# Designing a minibinder against molybdopterin synthase

The target is the molybdopterin synthase catalytic subunit.

Target sequence: MEVLIKIKDTITVQEALDFIHTPECGGEVIFAGTVRNHTKQQPVTKLFYECYEEMALLEMHKIAQQVQEKWDVKKLAMLHAIGDKYPGELAVVIAVSSAHRGIAFDACEYTIDTLKETVPIWKKEFFDVEI

Starting binder sequence: MSRVEEMAEDLREEMYHIARILGPLGEETREEADRLAEEFVEEVDRKAREIEETDLSPKRKAVELANWGGDRKFEYLREIVRKIKEILAAQ

Folding the sequences together gives this model.
Amino acid sequence: MEVLIKIKDTITVQEALDFIHTPECGGEVIFAGTVRNHTKQQPVTKLFYECYEEMALLEMHKIAQQVQEKWDVKKLAMLHAIGDKYPGELAVVIAVSSAHRGIAFDACEYTIDTLKETVPIWKKEFFDVEI
Amino acid sequence: MSRVEEMAEDLREEMYHIARILGPLGEETREEADRLAEEFVEEVDRKAREIEETDLSPKRKAVELANWGGDRKFEYLREIVRKIKEILAAQ
């Protein structure tokens, strides 16, 4: 299994797609996590993402090992943003390619769920203040 | 559940979640992460009570807690990481 793991300011769906795209695979699944403009009905003006980068990269590689053990995935990409992100911008992209779509869906869901549970990335939300 | 309590719960849950992620690096790192997480949670509880006693609208109260809490959360998470790095460097 080939793996692309990056933590950086700007991420794109195209970078992840370009990595996973291969003639060997007929199943490609992309998950794009974006910044919402509200949290619990409060308007959000931006998020700021921060992480413990050394540990975050190690944990993301552990996720990749788990995916390889569980499924016949050909390629896996995990891209996570850091810094200021505004509503509509990408925070995370997971991309998976495999022979057929079933494995790609399962591995993609596992990857994003496990990333949220085990990777030390956190955010600060900025809310509108009317006074 | 009030809007203030909803925001307080979010702050507490995120702190506990990240502390659990950081804690498995070792026994000493787990103890420090847990201690700092509990300190943050106690501050959140106190701040939420203070805000609830104000004349602010429910929406404004929630925003006040969230903005204060976001800053305090980052301060505590950075301190947890700093302590973990010190502990690991001493090994």

All structures here are computed, and the effects on binding are predictions that no experiment has tested.

## Candidate 1

Proline in place of the binder's Glu6, with alanine in place of Lys85, is predicted to impair binding. Pro6 rests against target Lys40, but Ala85 gives up the packing on target Tyr52, and binder Arg3 loses its hydrogen bond to target Gln41. Proline may also strain the first helix, although the two edits cannot be judged separately. The starting design remains the baseline.

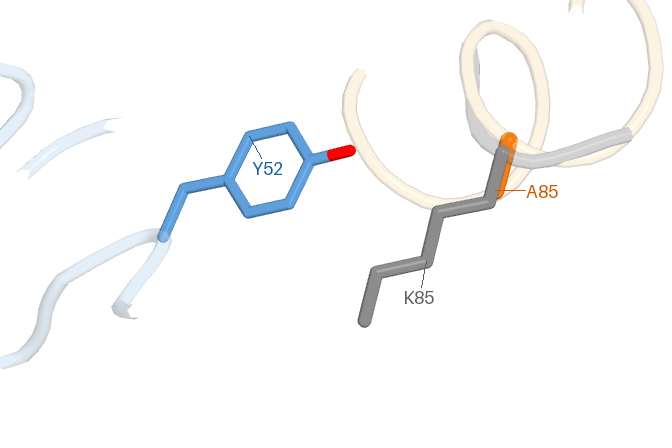
Alanine in place of Lys85 near target Tyr52, with the old side chain gray, the new one orange and the target blue. The close-ups each come from a single predicted structure, whose polar contacts are dashed; the discussion ignores those that don't recur across predictions.

## Candidate 2

Alanine in place of Arg60 leaves predicted binding about the same. The arginine, in the binder's third helix, lies against target loop residues Val129 and Ile131, while alanine makes no lasting contact. A new hydrogen bond from binder Glu14 to the backbone of target Lys123 may offset the loss.

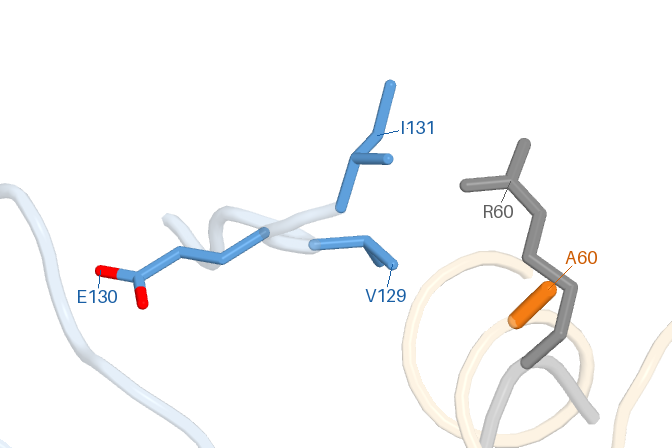
Alanine in place of Arg60, beside target Val129, Glu130 and Ile131.

## Candidate 3

With isoleucine in place of Arg60, predicted binding is again essentially unchanged. Isoleucine also lets go of target Val129 and Ile131, suggesting that the arginine's packing contributes little. Neither replacement is kept.

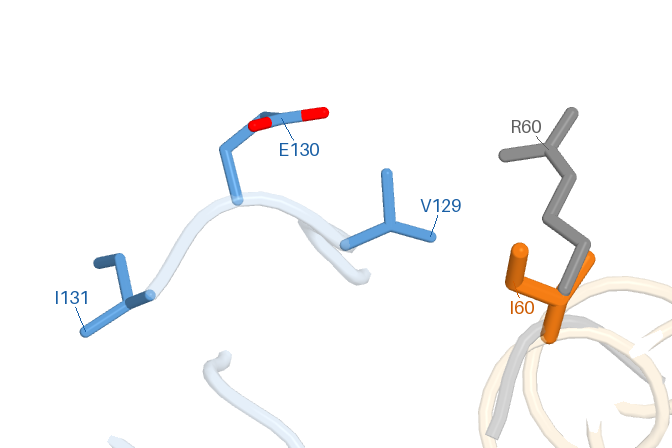
Isoleucine in place of Arg60, beside target Val129, Glu130 and Ile131.

## Candidate 4

Proline in place of Asp71 is predicted to impair binding severely. The aspartate forms a salt bridge with target Lys124, whereas the edited binder cannot be placed reliably on the target. Proline removes both the charge and a backbone hydrogen bond donor within the third helix, and either loss could be responsible.

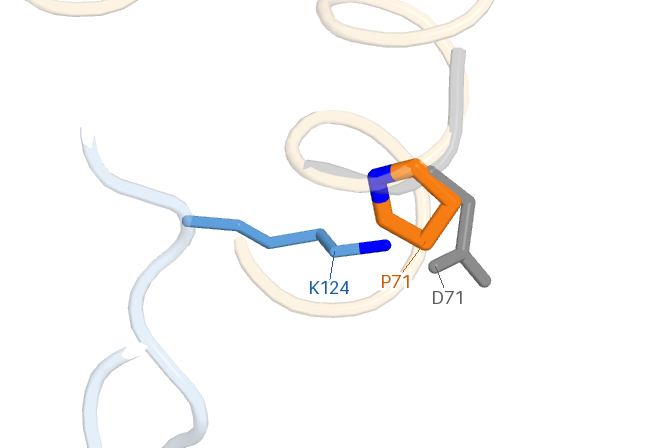
Proline in place of Asp71, near target Lys124.

## Candidate 5

Isoleucine in place of Leu77 is predicted to improve binding. Both side chains press against target Trp122 from the third helix, and binder Arg78 stops packing on target Glu50. Isoleucine's branching may fit the indole ring better, but the contacts show no clear cause. This candidate becomes the baseline.

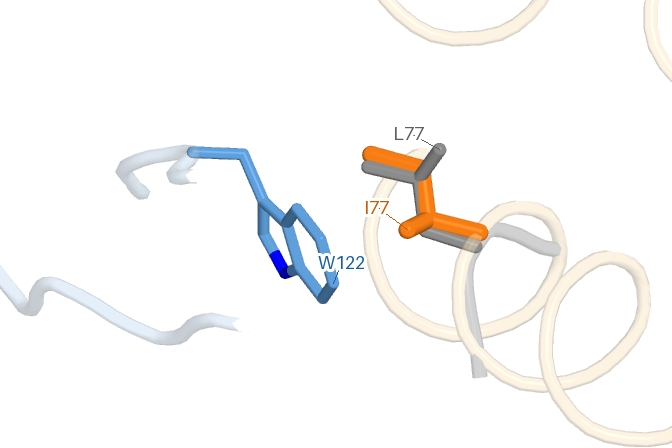
Isoleucine in place of Leu77, against target Trp122.

## Candidate 6

Tryptophan in place of Lys73 is predicted to impair binding greatly. This third-helix position trades a hydrogen bond to the backbone of target Lys123 for contact with target Trp122. The large, rigid ring may be hard to accommodate there, even though it finds an aromatic partner.

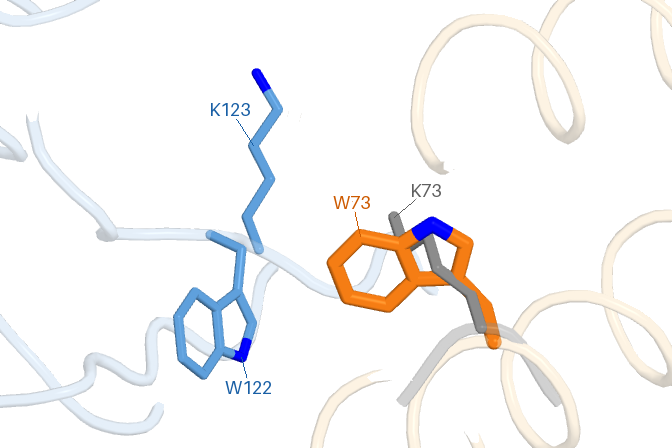
Tryptophan in place of Lys73, with target Trp122 and Lys123.

## Candidate 7

Methionine in place of Phe74 is predicted to improve binding. From the middle of the third helix, phenylalanine touches target Phe48, Glu50, Trp122, Lys123 and Lys124, and methionine keeps all but Lys123. Its flexible chain may settle more easily onto these strands than a flat ring does. Met74 joins Ile77 in the baseline.

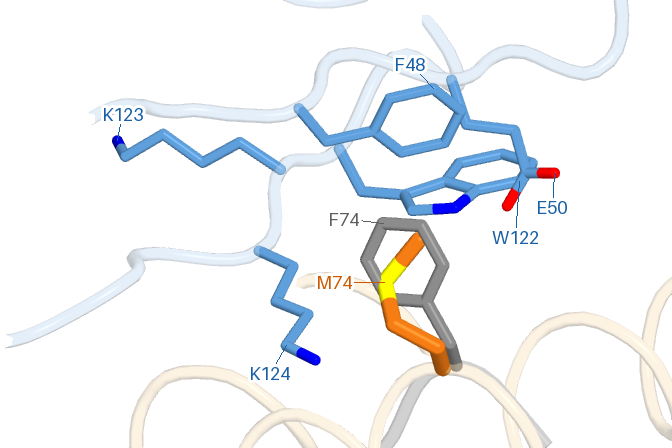
Methionine in place of Phe74, among target Phe48, Glu50, Trp122, Lys123 and Lys124.

## Candidate 8

Together, alanine in place of Val63 and glycine in place of Ala66 are predicted to improve binding. Both old residues pack against target Phe127, and the valine also against target Val129, while their replacements only graze this stretch. Meanwhile, binder Arg60 gains packing and a hydrogen bond to the backbone at target Val129, and binder Arg3 bonds to target Gln41.

Smaller side chains may let the third helix sit better against the target, though neither edit can be credited alone. Both enter the baseline.

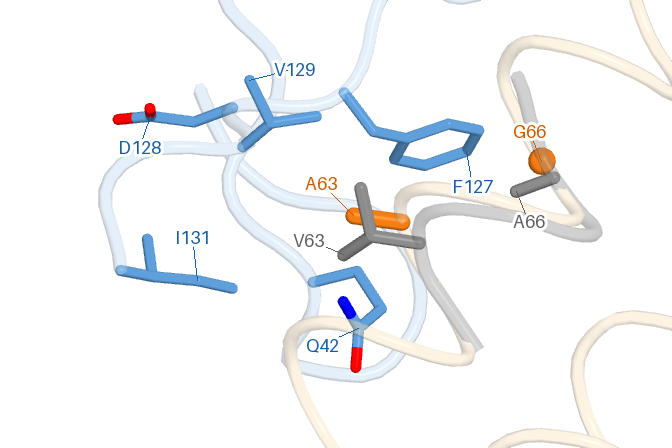
Alanine in place of Val63 and glycine in place of Ala66, near target Gln42, Phe127, Asp128, Val129 and Ile131.

## Candidate 9

Glutamine in place of Glu6, with phenylalanine in place of Met74, makes little difference to predicted binding. Position 6 keeps its contact with target Lys40, and phenylalanine regains target Lys123. Methionine's earlier advantage may depend on its surroundings, or glutamine may mask its loss. The baseline retains Glu6 and Met74.

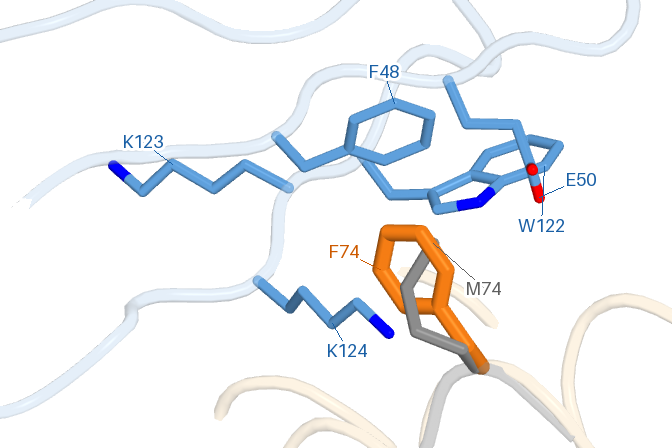
Phenylalanine in place of Met74, among target Phe48, Glu50, Trp122, Lys123 and Lys124.

## Candidate 10

With glutamate in place of Arg3, predicted binding holds steady. Near the start of the first helix, a hydrogen bond to target Gln41 gives way to a faint touch on target Gln42. That bond appears dispensable, but the edit offers no gain and is set aside.

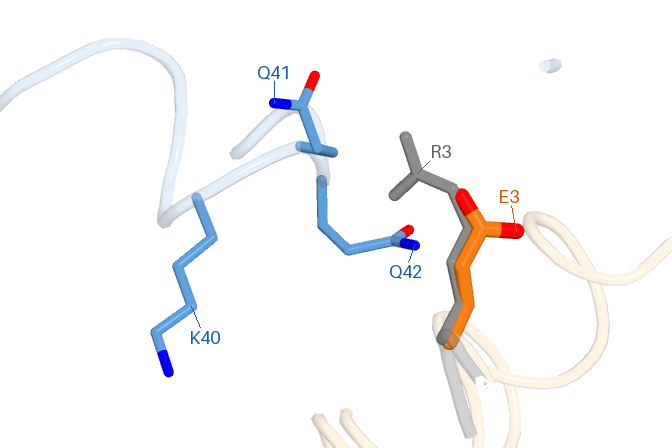
Glutamate in place of Arg3, near target Lys40, Gln41 and Gln42.

## Candidate 11

Glutamate in place of Gly70 has no appreciable effect on predicted binding. The glycine, in the third helix, only brushes target Lys124. Glutamate reaches target Glu125, lying against it and hydrogen bonding to its backbone, but brings two negative charges together. These effects may cancel, and the baseline stands.

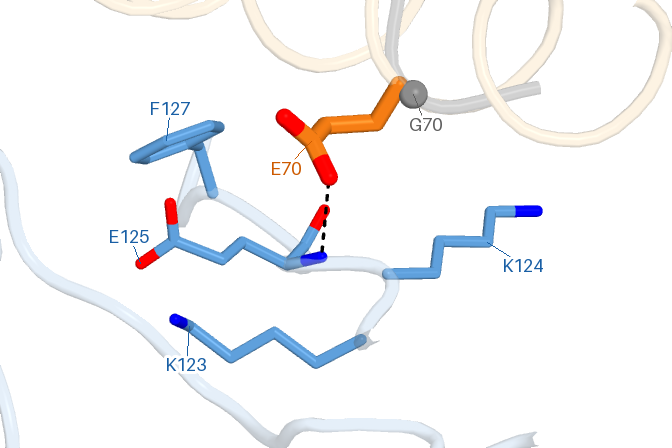
Glutamate in place of Gly70, with target Lys123, Lys124, Glu125 and Phe127.

## Candidate 12

Methionine in place of Lys73 is predicted to bind about as well as the baseline. The hydrogen bond to the backbone of target Lys123 disappears, while binder Leu25 gains contact with target Glu59. Since tryptophan loses the same bond and fares far worse, its bulk is the likelier problem in candidate 6. The binder keeps Lys73.

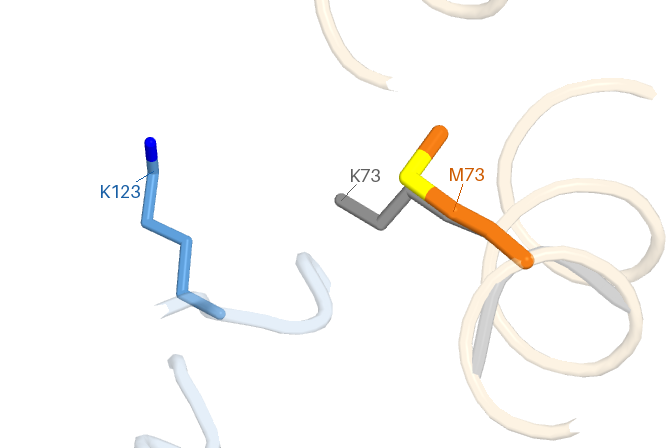
Methionine in place of Lys73, near target Lys123.

## Candidate 13

Serine in place of Glu14 leaves predicted binding much as it is. The glutamate, in the first helix, sits close to the like-charged target Glu125, whereas serine has no stable partner. Removing the apparent repulsion brings no benefit, so it is probably weak, and the edit is dropped.

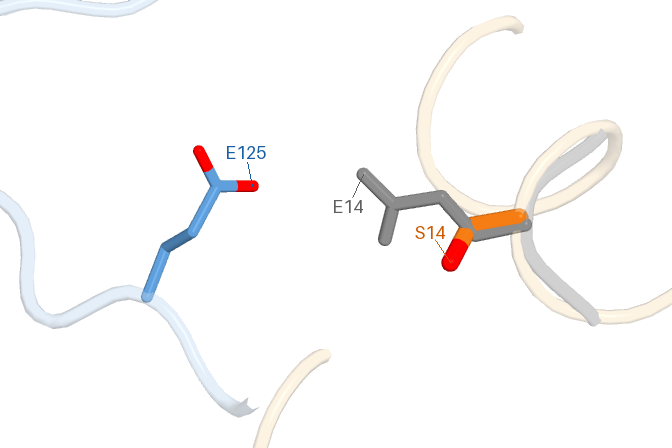
Serine in place of Glu14, near target Glu125.

## Candidate 14

Arginine in place of His17 is predicted to be roughly neutral. Histidine, in the first helix, hydrogen bonds to the backbone of target Lys116 and leans on target Glu117, while arginine scarcely reaches Lys116. The contacts do not explain why this loss is tolerated. The baseline is unchanged.

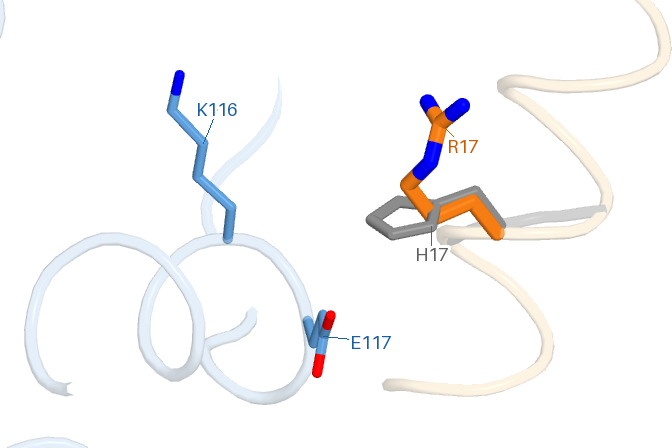
Arginine in place of His17, near target Lys116 and Glu117.

## Candidate 15

Lysine in place of Arg60 produces no clear change in predicted binding. Arginine's hydrogen bond and packing at target Val129 are exchanged for packing on target Ile131. This loop seems to accept either arrangement, and arginine stays in the baseline.

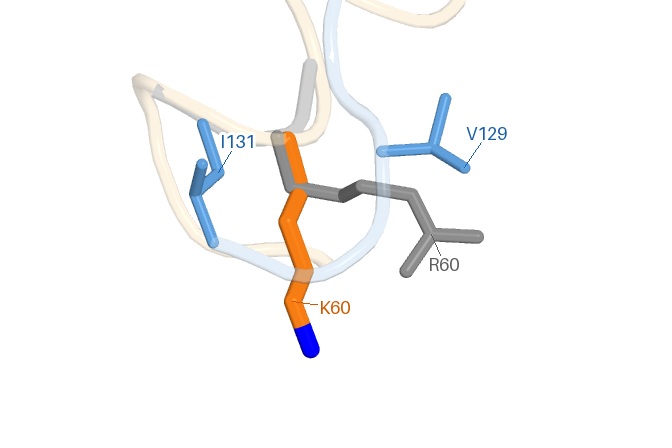
Lysine in place of Arg60, beside target Val129 and Ile131.

## Candidate 16

Tyrosine in place of both Ile18 and Ile21 is predicted to impair binding. In the first helix, Tyr18 keeps the contact with target Trp122 and adds a hydrogen bond to the backbone of target Ile121. However, binder Ile21 nestles against target Glu117, Thr118 and Pro120, whereas Tyr21 merely skims Glu117.

Binder His17 also loses its bond to target Lys116, and binder Leu25 parts from target Pro120. The rings may be too large for this patch, though the pair does not reveal which does the harm.

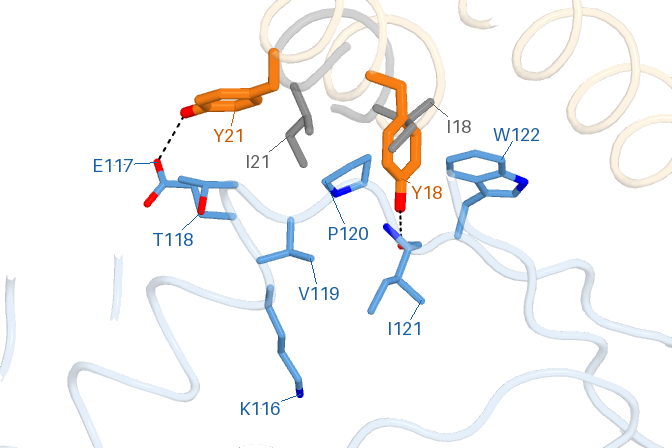
Tyrosine in place of Ile18 and Ile21, along the target stretch from Lys116 to Trp122.

## Candidate 17

With glycine in place of Lys59, predicted binding stays about level. In the third helix, packing against target Ile131 is replaced by a hydrogen bond from the glycine backbone to target Gln42, and binder Arg3 loses its bond to target Gln41. The changes may balance, and the edit is not kept.

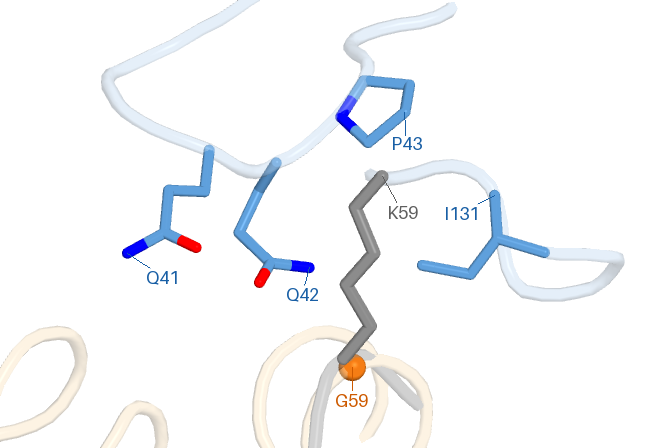
Glycine in place of Lys59, near target Gln41, Gln42, Pro43 and Ile131.

## The resulting design

The best design is candidate 8, which is predicted to bind far better than the start. It carries alanine in place of Val63, glycine in place of Ala66, methionine in place of Phe74 and isoleucine in place of Leu77.

Final binder sequence: MSRVEEMAEDLREEMYHIARILGPLGEETREEADRLAEEFVEEVDRKAREIEETDLSPKRKAAELGNWGGDRKMEYIREIVRKIKEILAAQ

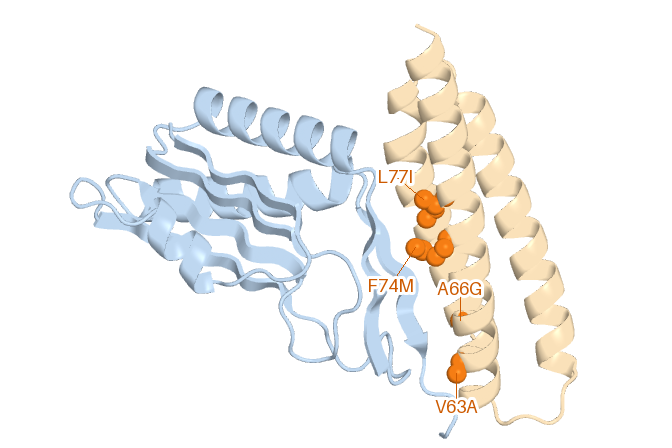
The final complex, with the target pale blue, the binder pale orange and the side chains that differ from the start as orange spheres.

## What the target wants from a binder

The predictions favor medium-sized hydrophobic side chains around target Trp122, supplied by binder Ile18, Met74, Ile77 and Val81. Isoleucine is preferred to leucine at 77, while methionine's edge over phenylalanine at 74 may depend on context. Binder Ile21 and Leu25 extend this surface over target Pro120, and binder Leu25, Val81, Ile84 and Lys85 cover target Tyr52.

Around this core, the favored model pairs binder Asp10, Asp71 and Arg78 with the opposite charges of target Lys40, Lys124 and Glu50, respectively. Near target Phe127, small residues at binder positions 63 and 66 are favored as a pair. Binder positions 3, 14, 17, 59, 60 and 70 tolerate the replacements tried.

The predictions argue against proline at binder position 71, tryptophan at 73, paired tyrosines at 18 and 21, and proline at 6 combined with alanine at 85.